# Tuning a minibinder against a Rhodobacterales glutathione S-transferase

The most distinctive residue of this site is a helical phenylalanine, its ring surrounded by side chains from two helices of the binder. The target is a glutathione S-transferase from Rhodobacterales, and the starting design is a 93-residue minibinder. All structures and changes in binding described here are computed, not measured.

Target sequence: MITLYHSPRSRSTSVLSLLRLMGKETEVKVQTIQVKRRGGLGDSDPRNPHPEGKVPVLEVDGRMIRERAAIMLWLTDHFDSALGRGISSPVRGDYLSWLFYYGNVMEPLMYLSFLEVTDNPMVNEWCRDNAAMYAALEVALSGHDFLVDDQISAADILVASPFTWIPDMVPDSEPIRNWLSRCEAAQDMAWLAEVENAGLRELGLADEQESA

Starting binder sequence: SSPALERELEEFLAQVERKLVMLGFSKEDAREVAKRIRKIVLKHLTPKVLKEVKDEVRAVLFSAFIYDGGGNKPRLASAVERAARKAVARALS

A model of the two together, with the target as the first chain:
């Protein structure tokens, strides 16, 4: 039994998208829950098995897998998916590197940038800066259509995801913008929107029409 | 209120505007939210009120940034304004 604990319009949405692209959305149970969000935009949910109340978490035969990159790696390996790169793949190292780059470098840099503390030189020692991140993306994309090779993988879904949440993050870079467009075109955005809206309705969090 | 405190408020509101734009608001919509917060805070501008407002509004903006980058903009705008009202009420009680 494989269960994804998912909250609409959150980090776990990208895992839903991966499941759809793999054709495995019916082989993983999706348990829709709330997460605590400030401003009354969501509450903690006692059904959430994540020890910190976060999403996503994947439950596999009673064991919990946390971290989007770990969940995506596990799913693509488990299903031997074309969206992954298995142990025998000559580009598996690149696949792993991008999956871990997100959580170790990219996300901390995003948070530190939002907090406006990137003038601290220790941030550069930890995460470098946005220019280094964009340069790394451009180098990968100069040789192939996606981050690892010419075919989309979970690494693309993970690394592209914050650019959709934070439009200001998108740089003046044609290779990156074209890659983001390819990632969007490869995903089933209509299906994803339907599932997201159904989840919001189930939770009583569906968007109200503009207040009257 | 003092001129120094009003300058601190304006610096904070400029920060709020920048964060809303980062989260996908137009400059005009971000400015409108900031105007509403200014109106809420100026009625009772003290160092305690401003600190509480900064804490509550920043928490809402950071939470939006963590989870979905602003998501539903009208709901986020309302949440930010409610956070400011809640903070003022708490500081005065």
């Amino acid at each position: 039994m494989i269960t994804l604990y998912h909250s609409p319009r959150s980090r776990s949405t990208s895992v839903l998208s991966l499941l759809r692209l793999m054709g495995k959305e019916t082989e993983v149970k999706v348990q829709t829950i709330q997460v605590k969000r400030r401003g009354g935009l969501g509450d903690s949910d006692p059904r959430n098995p994540h020890p910190e109340g976060k999403v996503p978490v994947l439950e596999v035969d009673g064991r919990m897998i946390r971290e989007r990159a770990a969940i995506m790696l596990w799913l693509t390996d488990h299903f031997d998916s074309a969206l992954g790169r298995g142990i025998s793949s000559p580009v598996r190292g690149d696949y792993l590197s991008w999956l871990f780059y997100y959580g170790n470098v990219m996300e901390p840099l995003m948070y530190l940038s939002f907090l406006e503390v990137t003038d601290n030189p220790m941030v550069n020692e930890w995460c470098r800066d946005n220019a280094a991140m964009y340069a790394a993306l451009e180098v990968a994309l100069s040789g192939h259509d996606f981050l690892v090779d010419d075919q989309i993988s979970a690494a693309d879904i993970l690394v592209a995801s914050p650019f959709t949440w934070i439009p200001d993050m998108v740089p003046d870079s044609e290779p990156i913008r074209n890659w983001l467009s390819r990632c969007e075109a490869a995903q089933d955005m209509a299906w994803l929107a339907e599932v997201e809206n159904a989840g919001l309705r189930e939770l009583g969090l569906a968007d109200e029409q503009e207040s009257a | 209120s003092s001129p120094a405190l009003e300058r601190e408020l304006e610096e904070f509101l400029a920060q709020v505007e920048r964060k809303l734009v980062m989260l996908g608001f137009s400059k005009e919509d971000a400015r409108e939210v900031a105007k509403r917060i200014r109106k809420i805070v100026l009625k009772h501008l003290t160092p305690k009120v401003l600190k509480e407002v900064k804490d509550e509004v920043r928490a809402v903006l950071f939470s939006a940034f963590i989870y979905d980058g602003g998501g539903n903009k009208p709901r986020l705008a309302s949440a930010v304004e409610r956070a400011a009202r809640k903070a003022v009420a708490r500081a005065l009680s």

That phenylalanine is the target's F114, which forms a nonpolar patch with M110, Y111, L115 and I166, bordered by the acidic E116 and D168. Binder helices 1 and 3 cover this area, while helices 3 and 4 meet the target loop from V35 to L41. Each candidate makes substitutions in the current lead, which at first is the starting binder.

## 1. K19->E, L23->N, F65->L

All three original residues touch target F114. Binder K19 also forms a salt bridge with target E116, and binder F65 reaches target M110, Y111 and I166. The predicted outcome is a large loss of affinity.

No reliable bound arrangement emerges. An acid facing E116 and thinner packing around F114 are both plausible causes, but they can't be separated here.

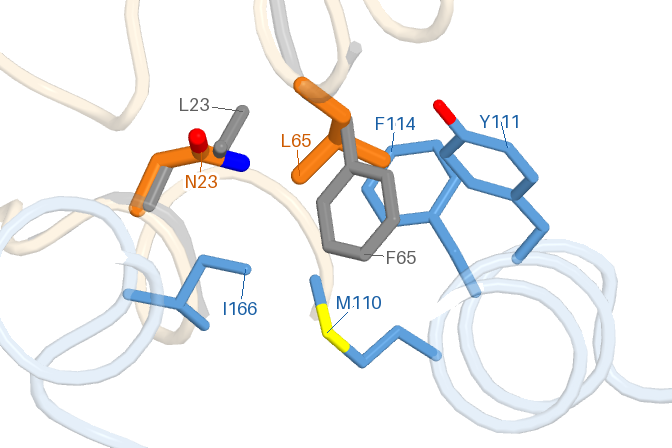
F65->L and L23->N laid onto the earlier pose near target M110, Y111, F114 and I166, with old side chains gray, new ones orange and target residues blue. The close-ups each come from a single predicted structure, whose polar contacts are dashed; only those that persist from model to model count as bonds in the text.

## 2. R18->K, M22->Y, A59->F

Binder R18 pairs with target E116, M22 lies against target F114 and D168, and A59 touches target R38. Relative to the current lead, this candidate probably binds far worse.

Its placement on the target is too uncertain to read. Two new aromatic rings may crowd the interface, and the shorter lysine may reach E116 less well.

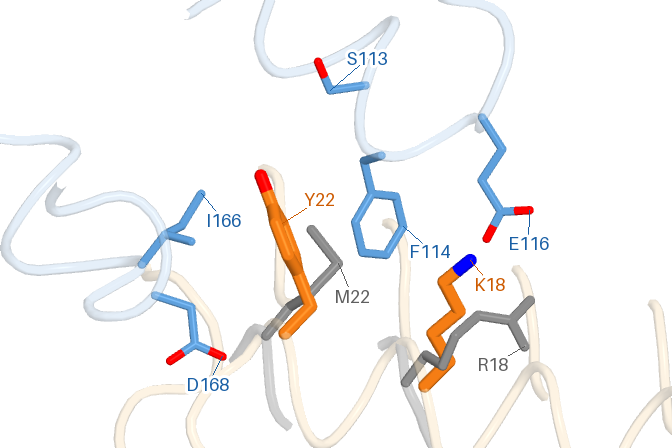
M22->Y and R18->K, with target S113, F114, E116, I166 and D168.

## 3. M22->R, V60->Q, N72->W

Binder M22 rests on target F114 and D168, V60 meets target R38, and the loop residue N72 grazes target R9 and D207. Against the current lead, the variant is predicted to bind more weakly.

It does gain contacts. R22 forms a salt bridge with target D168, Q60 hydrogen-bonds to the target backbone at R38 and G39, and W72 lies against target R9, R37, L200 and L205. But position 22 leaves F114, and binder K19 loses its salt bridge. Exposed polar contacts may be poor compensation for nonpolar packing.

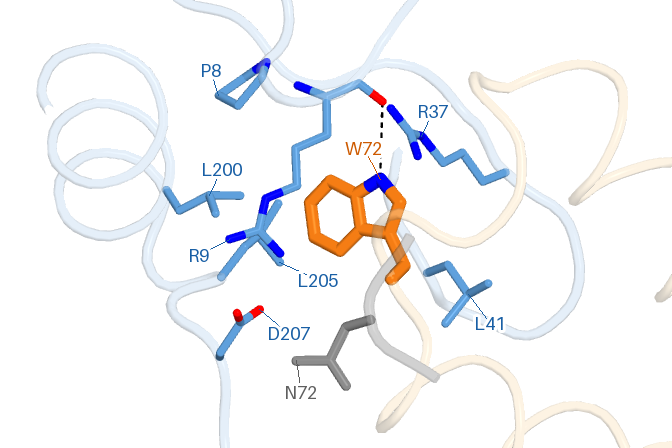
N72->W, with target residues including R9, R37, L200, L205 and D207.

## 4. V21->L

Binder V21, in helix 1, makes no consistent contact with the target. Carrying V21->L, the modelled complex appears about as stable as the current lead's.

Leucine only brushes target D168, so the extra carbon presumably buries little surface. The lead stays as it is.

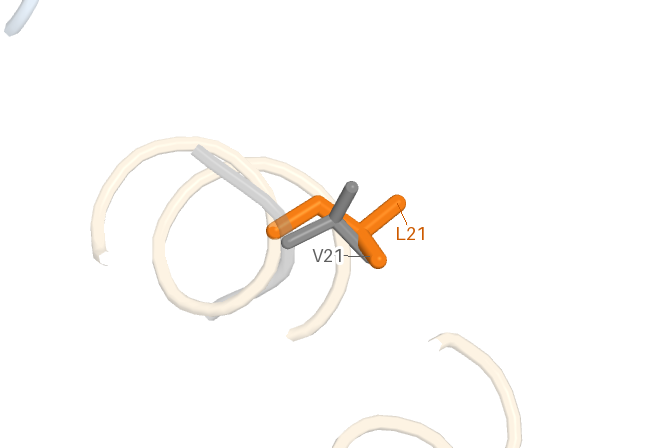
V21->L, with no target residue close enough to be drawn.

## 5. V60->L

Binder V60, in helix 3, leans on target R38. With V60->L applied, binding is expected to stay about the same.

Leucine keeps that contact. Elsewhere, binder R75 gains a hydrogen bond to the backbone of target G40, and binder Y67 leaves target V35. Either aliphatic side chain seems adequate beside the arginine's hydrocarbon stem.

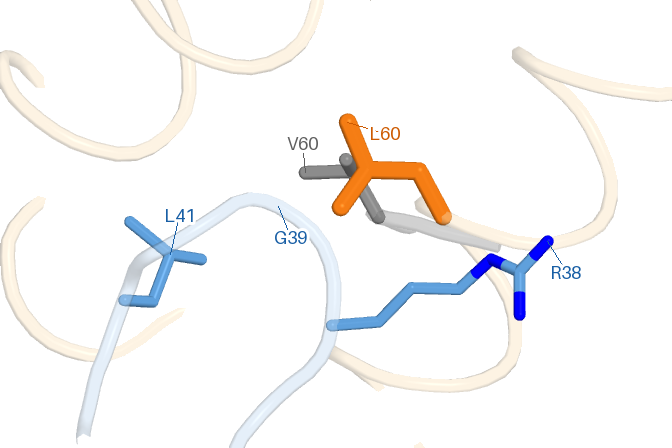
V60->L beside target R38, G39 and L41.

## 6. L61->D, I66->M, R75->N, L76->M

In binder helix 3, L61 touches target F114, while I66 touches target Y111 and hydrogen-bonds through its backbone to target R11. In helix 4, R75 and, marginally, L76 meet target L41. The prediction for this set is a large drop in affinity.

No dependable complex is modelled. My first suspect is L61->D, since removing water from a carboxylate to place it against a nonpolar ring is costly, but the other substitutions may contribute.

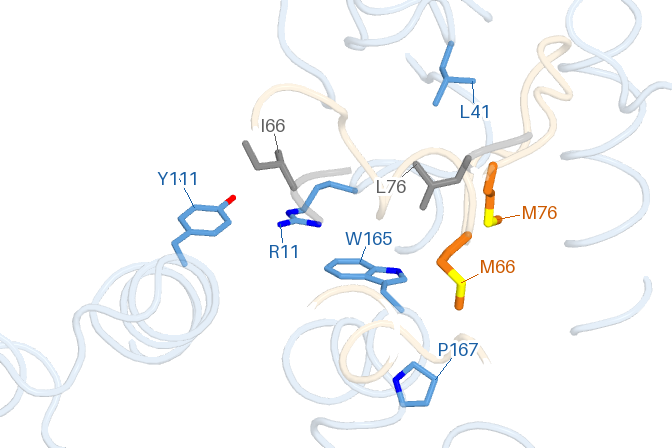
I66->M and L76->M laid onto the earlier pose, with target R11, L41, Y111, W165 and P167.

## 7. A59->V

Binder A59 sits in helix 3 against target R38. Compared with the current lead, A59->V is predicted to bind about equally well.

Valine touches the same arginine, and binder Y67 loses its contact with target V35. There appears to be room for a small branched side chain, but no reward for it.

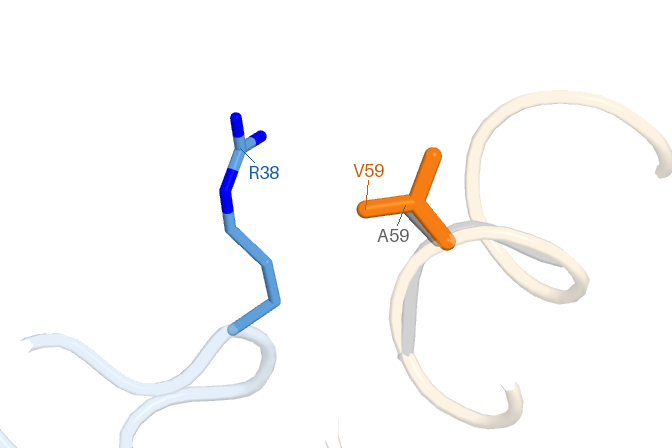
A59->V next to target R38.

## 8. R75->Y

Binder R75, in helix 4, lies along target L41. Set against the current lead, the tyrosine variant has weaker computed binding.

Y75 hydrogen-bonds to the backbone of target G40 and touches G40, L41 and E208. Meanwhile, packing is lost between binder A79 and target L41, and between binder K19 and target E116. The rigid ring may win its own contacts by shifting the rest of the binder.

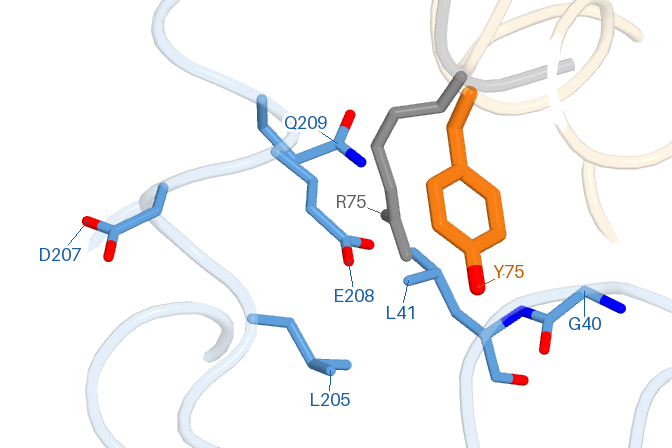
R75->Y, with target residues including G40, L41, D207 and E208.

## 9. L61->I

Binder L61 is part of the helix 3 surface against target F114. With L61->I, the predicted complex looks as stable as the current lead's.

Isoleucine still touches the ring. Keeping the size and nonpolar character seems to matter more than where the side chain branches.

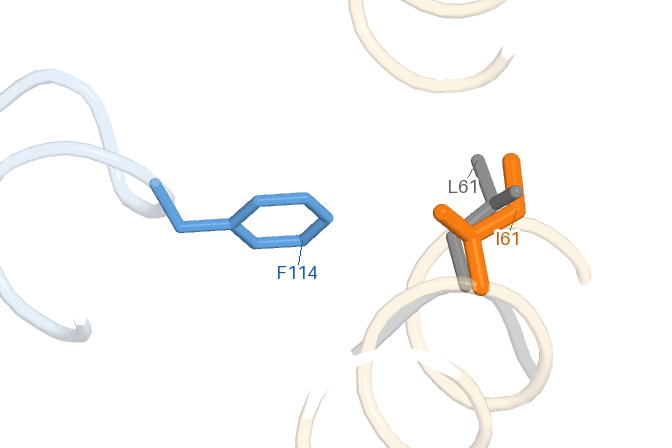
L61->I beside target F114.

## 10. D68->M, N72->A, R75->I, R82->I

In the binder loop, D68 forms a salt bridge with target R37 and touches target R9, while N72 skims target R9 and D207. In helix 4, R75 meets target L41 and R82 hydrogen-bonds to the backbone of target G39. The predicted result is a loss of affinity.

M68 lies against target R9, R37 and L41, and I75 keeps the L41 contact, but A72 and I82 have no lasting partner. Binder G70 gains a backbone hydrogen bond with target W165. Losing the salt bridge and the G39 bond may outweigh these gains.

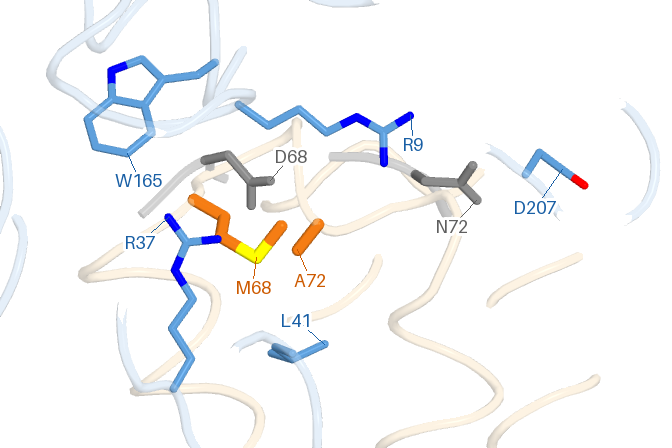
D68->M and N72->A, with target R9, R37, L41, W165 and D207.

## 11. K19->Q

Binder K19, in helix 1, hydrogen-bonds to the backbone of target F114, lies against F114 and E116, and forms a salt bridge with the latter. When K19->Q is applied, binding is predicted to strengthen, and this becomes the current lead.

Glutamine keeps the hydrogen bond and packing with F114 but gives up E116. A neutral amide is probably cheaper to bury beside the ring than a charged amine, and binder R18 is already there to pair with E116.

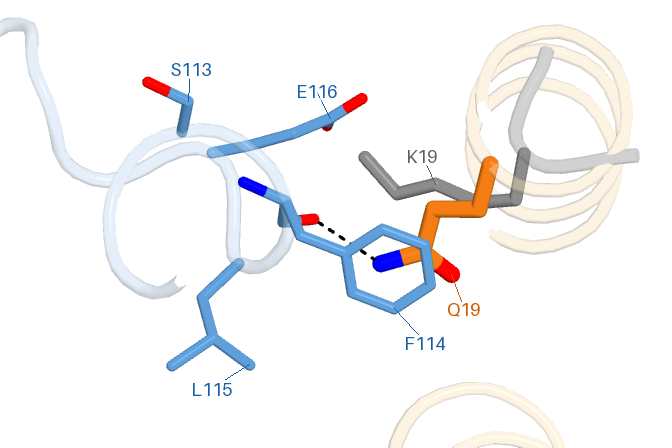
K19->Q, with target S113, F114, L115 and E116.

## 12. R75->A

In the new lead, binder R75 touches target L41 and forms a salt bridge with target D207. Relative to that lead, R75->A is expected to bind about the same.

Alanine hardly reaches L41 and the salt bridge is gone, which suggests these contacts bring little net benefit. The lead keeps its arginine.

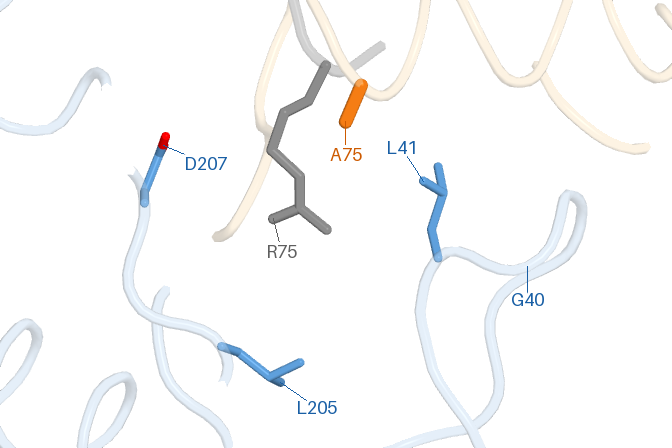
R75->A, with target G40, L41, L205 and D207.

## 13. V21->L, I66->K, G69->A, R75->A

Binder V21 and G69 only graze target D168 and W165, respectively. I66 touches target Y111 and bonds through its backbone to target R11, and R75 meets target L41 and D207. The variant is predicted to bind tighter than the current lead, and all four substitutions are carried forward.

A69 makes a backbone-to-backbone hydrogen bond with target R9 and nestles against target S10 and W165. The backbones of binder F65 and D68 gain bonds to target R11. K66 keeps the old contacts but sits near the like charge of target K54, while L21 and A75 make only glancing contact.

Since V21->L and R75->A are each neutral alone, a better-seated loop around A69 is an attractive explanation, though no candidate isolates it.

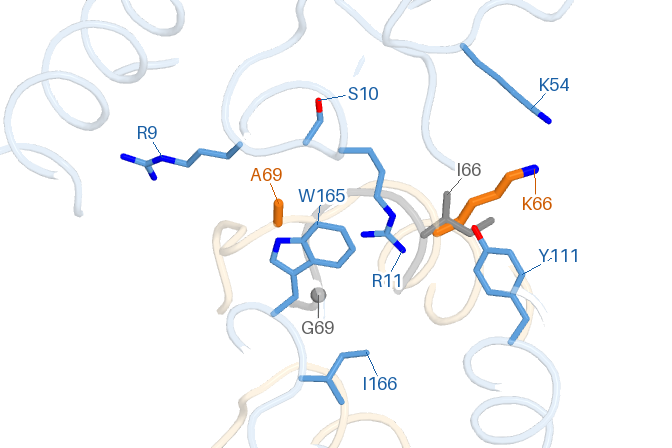
I66->K and G69->A, with target residues including R9, S10, R11, K54, Y111 and W165.

## 14. R18->K, L21->V, L61->E

Binder R18 pairs with target E116, L21 brushes target D168, and L61 rests on target F114. Carrying these substitutions, the modelled complex appears far less stable than the current lead's.

There is no trustworthy pose to inspect. An acid at position 61 echoes candidate 6, but R18->K also appears in candidate 2, so either or both could be responsible.

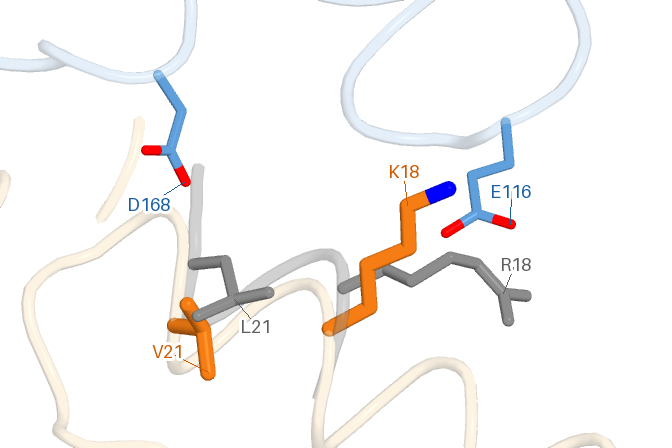
R18->K and L21->V, with target E116 and D168.

## 15. L21->K, L61->Y, R82->D

Binder L21 sits at the fringe near target D168, L61 touches target F114, and R82 bonds to the backbone of target G39. With these changes, binding is expected to weaken greatly.

K21 remains marginal and Y61 still touches F114, but D82 loses the G39 bond, and binder D68 loses its backbone bond to target R11. Tyrosine may be too bulky here, and an aspartate side chain cannot replace arginine as a hydrogen-bond donor.

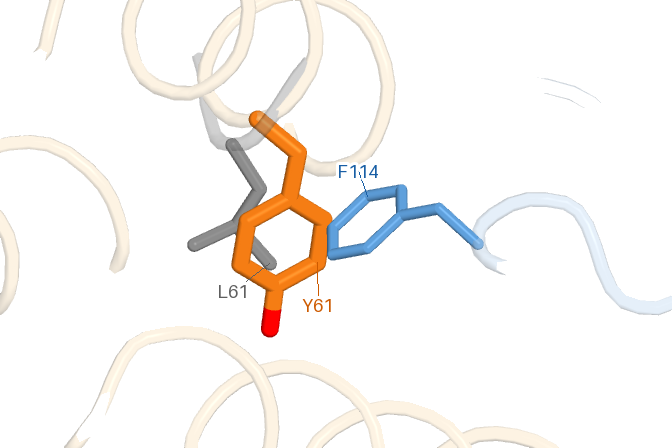
L61->Y next to target F114.

## 16. L23->F

Binder L23 meets target F114 from helix 1. The predicted outcome for L23->F is lower affinity.

Phenylalanine touches the same residue, so the contacts don't explain the loss. The larger, flatter side chain may simply fit less well.

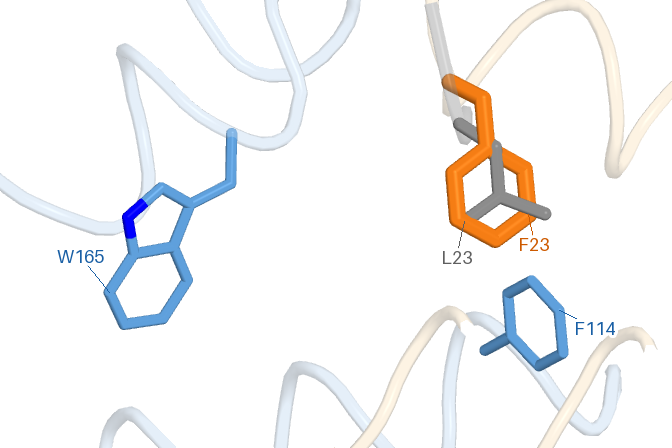
L23->F, with target F114 and W165.

## 17. K66->I, Y67->N, V88->I

Binder K66 touches target Y111, bonds through its backbone to target R11 and lies near target K54. Y67 rests on target R37 and K54, while V88 in helix 4 has no regular target contact. Relative to the current lead, this candidate is predicted to bind better, and it takes over.

Restoring I66 keeps the Y111 and R11 contacts and removes the positive charge near K54. N67 still touches target R37 and adds a hydrogen bond to it through the binder backbone, while I88 stays off the interface. Charge relief and the new bond could both help, but their shares are unknown.

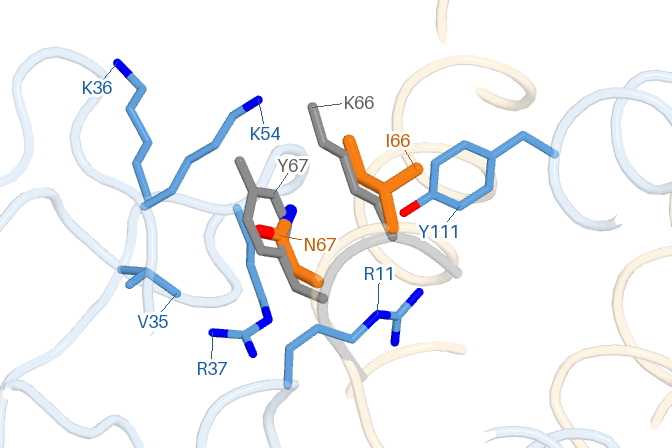
Y67->N and K66->I, with target R11, V35, K36, R37, K54 and Y111.

## The final design

Candidate 17 is the overall best, with far better predicted binding than the start. It carries K19->Q, V21->L, Y67->N, G69->A, R75->A and V88->I.

Final binder sequence: SSPALERELEEFLAQVERQLLMLGFSKEDAREVAKRIRKIVLKHLTPKVLKEVKDEVRAVLFSAFINDAGGNKPALASAVERAARKAIARALS

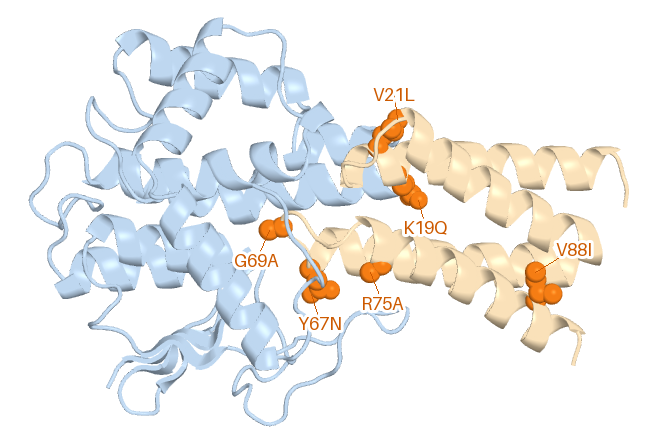
The whole final complex, with the target pale blue, the binder pale orange and side chains that differ from the start as orange spheres.

## What this target wants from a binder

The predictions favor a close nonpolar fit around target F114 and Y111, supplied by binder M22, L23, L61, F62, F65 and I66. Leucine or isoleucine serves at position 61, and leucine beats phenylalanine at 23. At 19, a neutral glutamine bonded to the F114 backbone is the only improvement traced to a single substitution. Beside it, binder Q15 and R18 give target E116 its polar partners.

Along the target's arginine-rich loops, the favored designs rely largely on backbone hydrogen bonds. Binder positions 65 to 69 engage target R9, R11 and R37, with asparagine at 67, an acid at 68 and a small alanine at 69. Binder S63 and R82 bond to the target backbone at R38 and G39. Positions 21, 59 and 60 tolerate modest aliphatic swaps, and 75 accepts alanine but does worse with tyrosine.

More tentatively, because these changes come in groups, the predictions argue against acids or extra bulk beside F114, a positive charge near target K54, and giving up binder D68 or R82. They also favor preserving the existing fit over collecting extra contacts at the rim.